The target is Chitin-binding type-3 domain-containing protein, from Pseudomonadota.

Target sequence: MNLEELIAKTCVIGVSYFDTNGELMKQTQFAGQVLKVDAELGITVQLRHTDTSVQQADFIVPPNLDAWFKAPPGHYKHAPSGVDMENPDYLVTWNVYRTQENKPEGQHEWWEWVPNTERPQVGQDAGAG

Starting minibinder: NPPPISEEERIRLQGFAAKAKVRIAESEKQVAAFKKYVEEQGTQLAEDIYFGLTVSLKNLIKILEFVEYKLANN

The two are predicted to dock like this:
């Protein structure tokens, strides 16, 4: 698979955010469609959320294809995240680690994106009941 | 100081920096719009999008700073 093959494909993206101590801070998921790819800037995904009152956004993920898995056929739904997508092409999972630098001019925060190569559980409501 | 770079690499980095600046400007607009939306409505979806957009923006800025550092020292 190459980057160009992703253009126009649909996906559900899972992002797990970790604090500087390695603890999980937040887990999010988004549904979207790939608008464009760039080997340097990353893969631009137009978010497709169910709440039409929320403004459209484009989300960039790194261009590392190791995070991309073909999605099993199914209806991927998670109402709190605005995910409601029938048969997305891909599931995409990233672990994102907060990095902070304390410099004389202040605190500088950035995030390191690591592909999660385990099969993702994006769109599944574990314990939904 | 970064290692010396070829003319070919310099041209590539200049193009990359230009693309990154355009994307940063667009991302700043989206972040500002979602910040306002969160303040007015505060839905969890909007907050999650806002958070993700701010994380992505910080990374784009860091990448641009690195590229510009390489260009300035070559």
């Amino acid at each position: 698979m190459n980057l160009e093959e992703l253009i126009a494909k649909t996906c559900v993206i899972g992002v797990s955010y970790f604090d500087t101590n390695g603890e999980l801070m937040k887990q999010t998921q988004f549904a979207g469609q790939v608008l464009k790819v760039d080997a340097e800037l990353g893969i631009t995904v137009q978010l497709r959320h169910t709440d039409t009152s929320v403004q459209q956004a484009d989300f960039i993920v790194p261009p590392n294809l190791d995070a991309w898995f073909k999605a099993p056929p199914g209806h991927y739904k998670h109402a709190p995240s605005g995910v409601d997508m029938e048969n997305p092409d891909y599931l995409v999972t990233w672990n994102v680690y907060r990095t902070q630098e304390n410099k004389p001019e202040g605190q500088h925060e950035w995030w390191e994106w690591v592909p999660n190569t385990e099969r993702p559980q994006v769109g599944q409501d574990a314990g939904a009941g | 100081n970064p290692p010396p770079i070829s003319e070919e690499e310099r041209i590539r980095l200049q193009g990359f920096a230009a693309k990154a600046k355009v994307r940063i400007a667009e991302s700043e607009k989206q972040v500002a719009a979602f910040k306002k939306y969160v303040e007015e409505q505060g839905t969890q979806l909007a907050e999650d999008i806002y958070f993700g957009l701010t994380v992505s923006l910080k990374n784009l800025i860091k990448i641009l700073e690195f590229v510009e550092y390489k260009l300035a020292n070559n």

Nothing here is measured: all structures and effects on binding are a model's predictions.

Problem: Is the mutant with Asp48→Tyr, Ile49→Trp and Val55→Met predicted to bind more strongly than the starting binder, our first reference?

Solution: No, it is predicted to bind far more weakly. On the reference's second helix, Asp48 forms a salt bridge with target Lys26, Ile49 rests against target Phe30 and Leu47, and Val55 meets target Tyr17, Trp111 and Trp113. The mutant cannot be placed reliably. Larger side chains may crowd this face, but no single edit can be blamed.

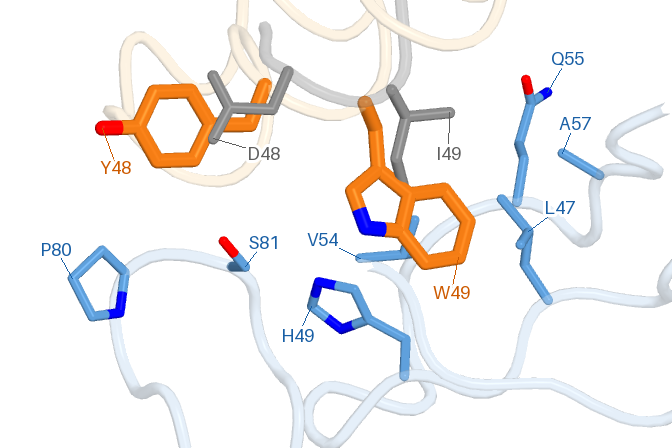
Ile49→Trp and Asp48→Tyr with target Leu47, His49 and Pro80; old side chains are gray, new ones orange and target residues blue. Here and below, any dashes link polar atoms that lie close in one sampled model; a bond that most other predictions lack is treated as absent in the text.

Problem: Identify the impact of Gln30→Asn with Asp48→Trp on predicted binding strength.

Solution: Predicted strength decreases sharply, and no dependable binding arrangement emerges. Gln30, on the binder's first helix, normally hydrogen-bonds to the backbone of target Asp58. The shorter Asn may not reach, and Trp cannot replace the salt bridge to target Lys26. Either could matter.

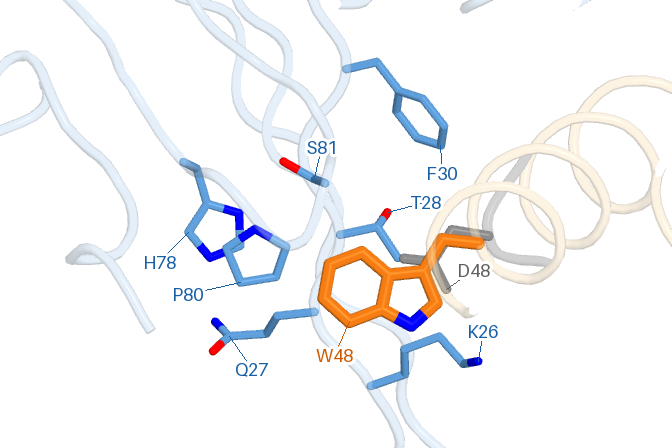
Asp48→Trp with target Lys26, Thr28 and Phe30.

Problem: Is Asp48→Trp with Ile49→Val something I'd regret ordering, binding-wise?

Solution: Probably; predicted binding gets much worse. Val49 keeps the contacts with target Phe30 and Leu47. Trp48 still touches target Thr28 but trades Lys26 and Phe30 for Pro80 and Ser81. That makes the bulky, uncharged ring the likelier culprit, though it is not tested alone.

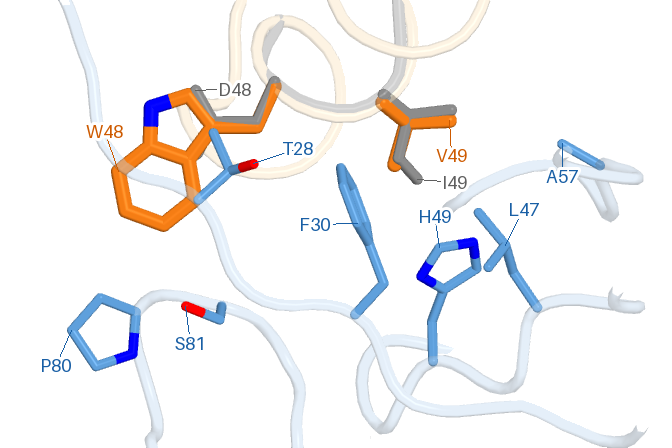
Asp48→Trp and Ile49→Val with target Thr28, Phe30, Leu47 and Pro80.

Problem: I'm tempted to drop the mutant with Lys19→Arg, Ala20→Leu and Tyr37→Trp. Would that mean missing a better binder?

Solution: No, it is expected to bind about the same. Arg19 preserves the positive charge and the salt bridges to target Asp38 and Glu40. Leu20 settles against target Leu41, which Ala only grazes, while Trp37 keeps target Val54 but loses the packing and backbone hydrogen bond at Ser53. Gains and losses may cancel.

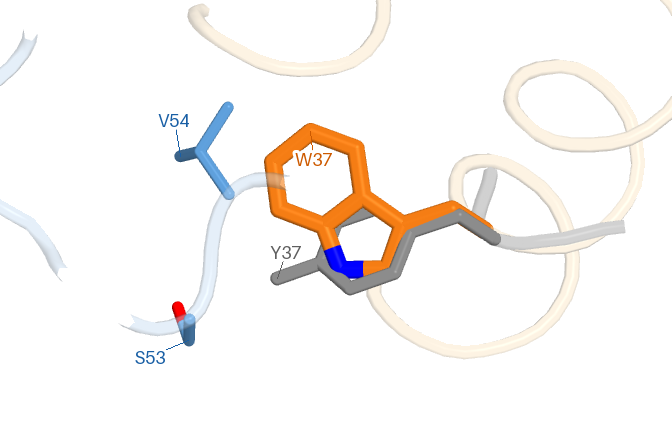
Tyr37→Trp with target Ser53 and Val54.

Problem: Pick the word for predicted binding with Gly52→Arg and Lys58→Arg: stronger or weaker?

Solution: Far weaker, the model predicts. Arg58 retains the salt bridge to target Glu109. Gly52 only brushes target Tyr17 and Phe59, whereas Arg52 presses against Phe30 and Phe59 and hydrogen-bonds to the Gln29 backbone. Contacts shift along both binder helices, suggesting that a long, charged side chain fits poorly against this aromatic patch.

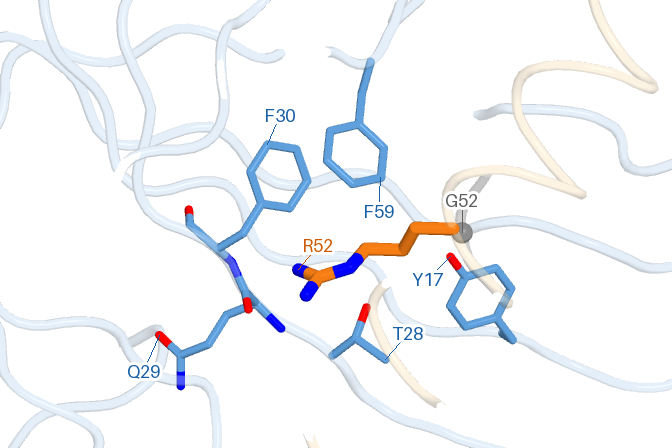
Gly52→Arg with target Tyr17, Gln29, Phe30 and Phe59.

Problem: Could I trouble you to assess whether Ala33→Leu makes a better or a worse binder?

Solution: A better binder by prediction, and it becomes the reference. Ala33 scarcely reaches target Gln55, and Leu33 finds no lasting partner. Some contacts even disappear, including binder Lys62's salt bridge to target Glu101. The contacts do not explain the gain.

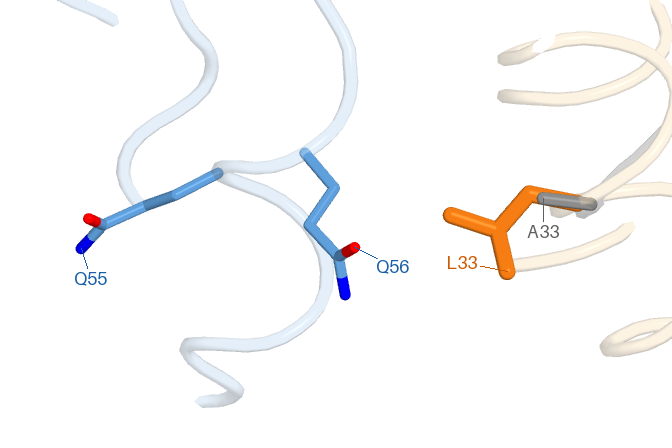
Ala33→Leu with target Gln55 and Gln56.

Problem: Is the Gln30→His mutant predicted to bind the target more strongly?

Solution: No, it is predicted to bind more weakly. His30 still lies against target Ala57 but loses the hydrogen bond to the Asp58 backbone. Glutamine's flexible amide probably reaches a position that the stiffer ring cannot, and Gln30 stays.

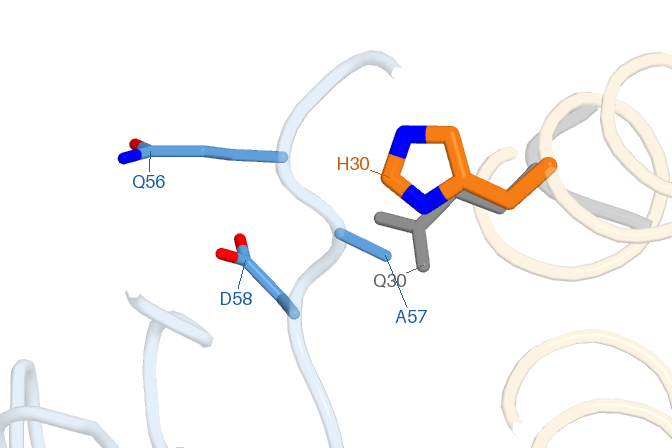
Gln30→His with target Ala57 and Asp58.

Problem: Identify the impact of Arg23→Thr with Lys62→Arg on predicted binding strength.

Solution: Predicted strength increases, and both edits enter the reference. Arg23 hydrogen-bonds to the backbone of target Asp58 and leans on Ile60, while Thr23 only skims Leu41 and Ile60. Arg62 sits on target Trp110, as Lys does. Binder Ser56 and Leu60 gain contacts with target Phe59 and Ile60, so the smaller Thr may let the second helix settle closer. Binder Lys19 also trades its bridge to target Glu40 for contact with Leu41.

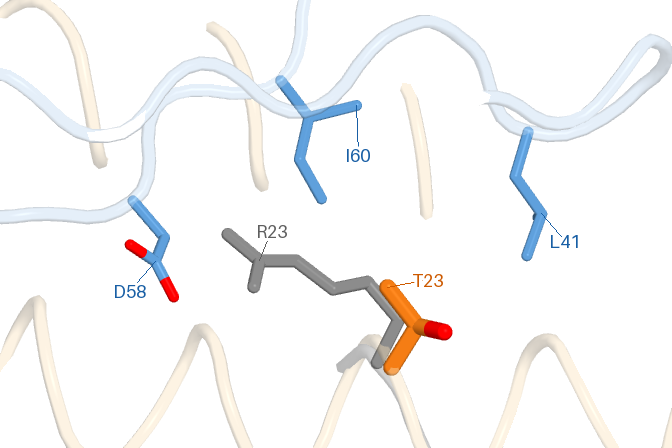
Arg23→Thr with target Leu41, Asp58 and Ile60.

Problem: Would I regret ordering Tyr37→Gln with Arg62→Lys?

Solution: Not really; predicted binding is essentially unchanged, and the reference stays. Tyr37 lies against target Val54 and Gln55. Gln37 keeps the Val54 contact and hydrogen-bonds to target Ser53 and Gln55, while Lys62 still meets target Trp110. Hydrogen bonds to this loop may add little because water can supply them too.

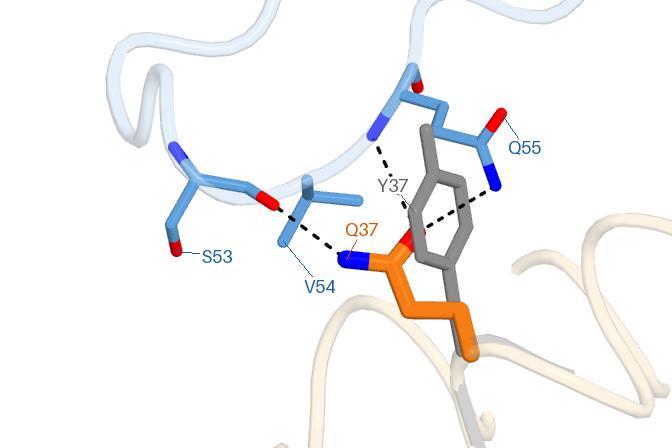
Tyr37→Gln with target Ser53, Val54 and Gln55.

Problem: If I drop Phe51→Asn from the panel, will I miss a better binder?

Solution: No, its computed binding is about the same. Phe51 contacts target Tyr17, Lys26 and Trp111, whereas Asn51 hardly reaches the first two. Nearby gains may compensate: the backbone of binder Gly52 hydrogen-bonds to target Tyr17, and binder Val55 and Asn59 pick up target Val96 and Trp113. The reference keeps Phe51.

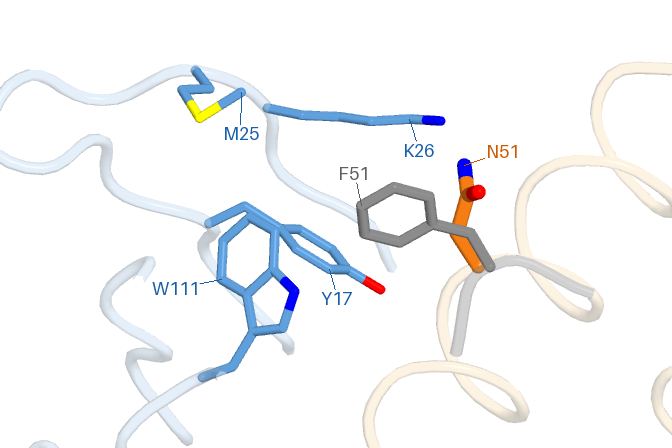
Phe51→Asn with target Tyr17, Lys26 and Trp111.

Problem: Pick the word for predicted binding with Asp48→Glu and Ile49→Leu: stronger or weaker?

Solution: Neither; the prediction is about equal. Glu48 leaves target Lys26 and Phe30, stays on Thr28, and hydrogen-bonds to Ser81 and the Gln29 backbone. Leu49 keeps target Phe30 and exchanges Leu47 for His49. The salt bridge thus seems replaceable, perhaps provided that binder position 48 finds other polar partners.

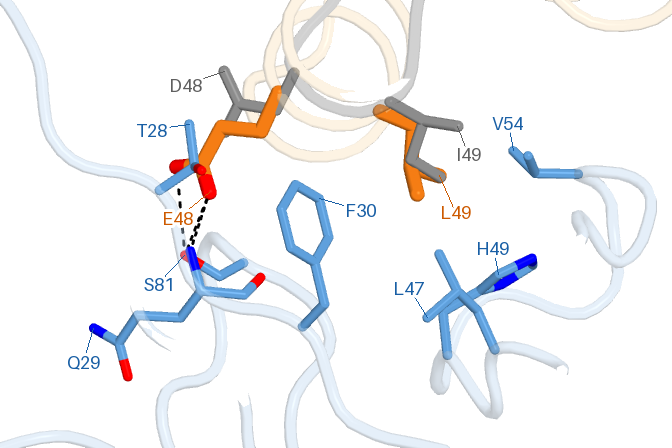
Asp48→Glu and Ile49→Leu with target Gln29, Phe30, His49 and Ser81.

Problem: Could you assess whether Lys19→Ile, Asp48→Ile and Ser56→Trp together make a better or a worse binder?

Solution: A much worse binder by prediction, with no trustworthy placement on the target. The isoleucines remove the charges that pair with target Asp38 and Lys26. Trp56 replaces a small residue that fits against target Phe59 and hydrogen-bonds to the Ile60 backbone. Lost charge pairing and crowding are both plausible causes.

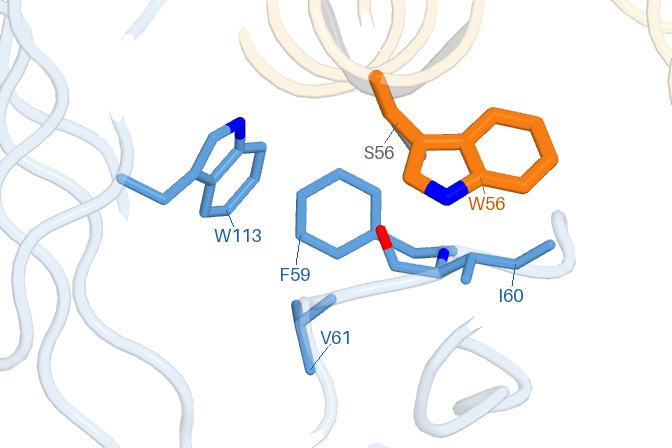
Ser56→Trp, laid onto the reference's pose, with target Phe59, Ile60 and Trp113.

Problem: Is Arg62→Lys alone predicted to strengthen binding?

Solution: No, it appears comparable in the model. Both side chains rest on target Trp110, and both are long and positive, which suits an aromatic face. Since undoing this edit costs nothing evident, the earlier gain from Arg23→Thr with Lys62→Arg probably comes from Thr23.

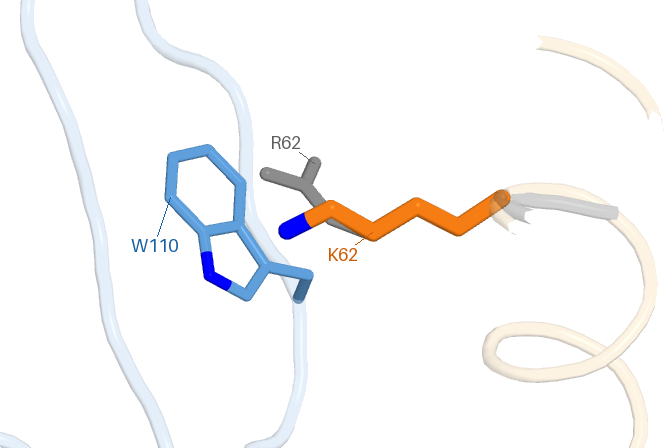
Arg62→Lys with target Trp110.

Problem: Identify the combined impact of Phe16→Ile, Lys19→Arg and Arg62→Lys on predicted binding strength.

Solution: Predicted strength increases, and this mutant becomes the reference. Ile16 stays against target Glu40 and Arg19 keeps the salt bridge to target Asp38, but both lose their predecessors' contact with target Leu41. Lys62 remains on target Trp110. That edit is neutral alone, which points to binder position 16, 19 or both, although the contacts offer no clear reason.

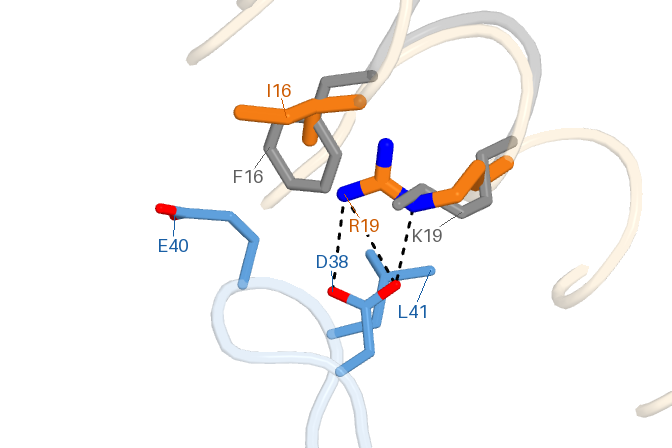
Lys19→Arg and Phe16→Ile with target Asp38, Glu40 and Leu41.

Problem: Is Phe51→Tyr something I'd regret ordering?

Solution: Not really; modelled binding stays about level. Tyr51 meets the same target residues as Phe, namely Tyr17, Lys26 and Trp111, and its added hydroxyl makes no hydrogen bond to the target. The edit is not carried forward.

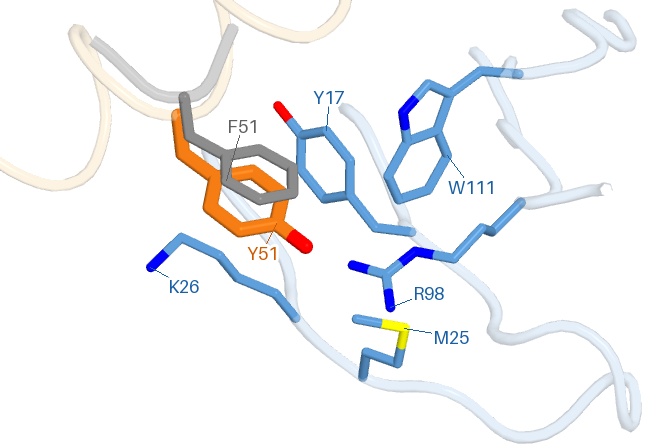
Phe51→Tyr with target Tyr17, Lys26 and Trp111.

Problem: I'm tempted to drop Tyr37→Ser with Asp48→Phe. Would that mean missing a better binder?

Solution: No, drop it; predicted binding declines steeply, and the mutant's position on the target is uncertain. Ser37 lacks the ring that covers target Val54 and Gln55, and Phe48 cannot form the salt bridge to target Lys26. The result resembles those of the other mutants with a hydrophobic residue 48, though Ser37 may contribute.

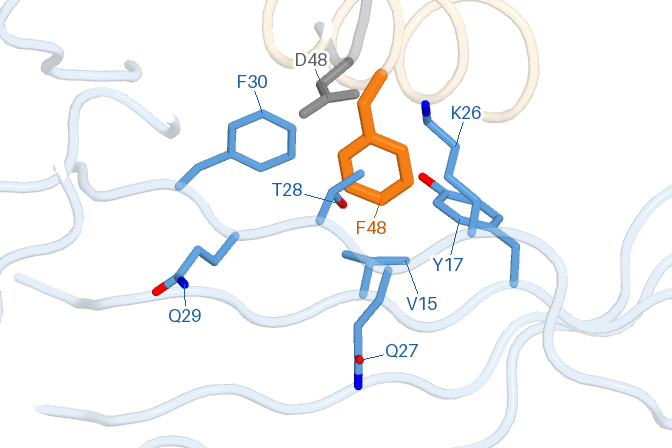
Asp48→Phe, laid onto the reference's pose, with target Lys26, Thr28 and Phe30.

Problem: Stronger or weaker: which describes predicted binding with Leu45→Arg and Leu53→Phe?

Solution: Neither; it is predicted to be about equal. Leu45 touches target His49, Asp51 and Val54, whereas Arg45 forms a salt bridge with Asp51 and hydrogen-bonds to the backbone of target Ala79 and Pro80. Phe53 extends beyond target Ala57 to Phe30, Leu47, Asp58 and Phe59. However, binder Asp48 and Ile49 lose target Phe30 and Leu47 respectively, so new contacts may simply displace old ones.

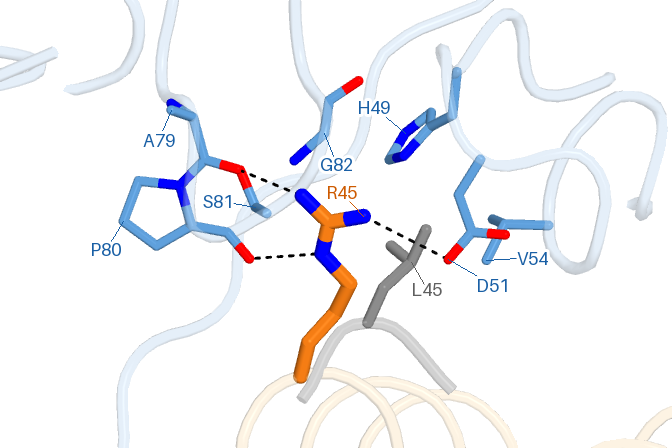
Leu45→Arg with target His49, Asp51, Ala79 and Pro80.

Problem: Could I trouble you to assess whether Lys58→Leu makes a better or a worse binder?

Solution: Neither; predicted binding stays comparable, and the reference stands. Leu58 gives up the salt bridge to target Glu109 and makes only glancing contact with it, Trp110 and Trp111. That bridge apparently contributes little, as is common for charge pairs exposed to water.

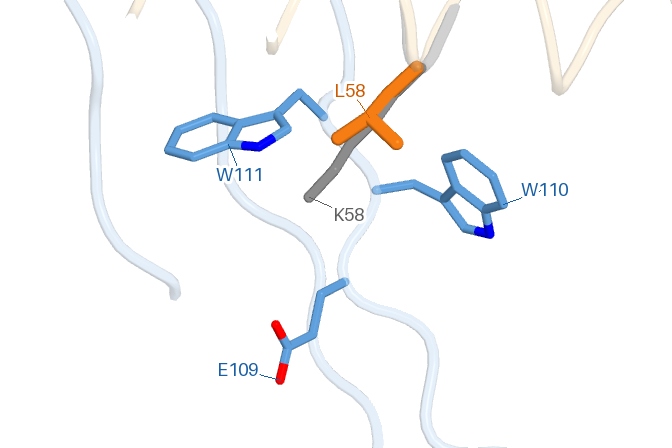
Lys58→Leu with target Glu109, Trp110 and Trp111.

The best design overall carries Phe16→Ile, Lys19→Arg, Arg23→Thr and Ala33→Leu, with position 62 back at Lys. Its interface is modelled with confidence, and it is predicted to bind far better than the start.

Final sequence: NPPPISEEERIRLQGIAARAKVTIAESEKQVALFKKYVEEQGTQLAEDIYFGLTVSLKNLIKILEFVEYKLANN

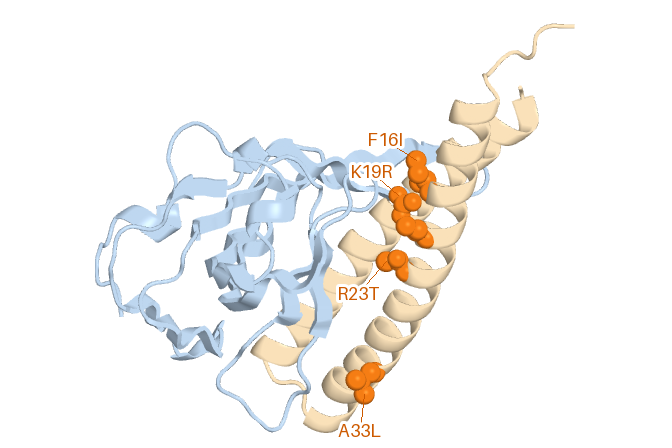
The final complex, with the target pale blue, the binder pale orange and side chains that differ from the start as orange spheres.

The predictions favor a second helix that fits closely against the target's strands. Binder position 48 does best with an acidic side chain, Asp or Glu. Moderately sized aliphatic residues suit position 49, against target Phe30, and position 55, against target Tyr17, Trp111 and Trp113, while Gly52 and Ser56 are best left small. Avoid hydrophobic residues at 48 and bulky ones at 52 or 56, remembering that this evidence comes from combined edits.

On the first helix, the predictions favor Gln30 for its hydrogen bond to the target's Asp58 backbone, Thr over Arg at 23, Leu over Ala at 33, and Ile16 together with Arg19 beside the target's acidic Asp38 and Glu40. Binder positions 37, 45, 51, 53 and 58 each tolerate some change, and either Lys or Arg at 62 suits target Trp110. Extra contacts alone do not reliably improve predicted binding.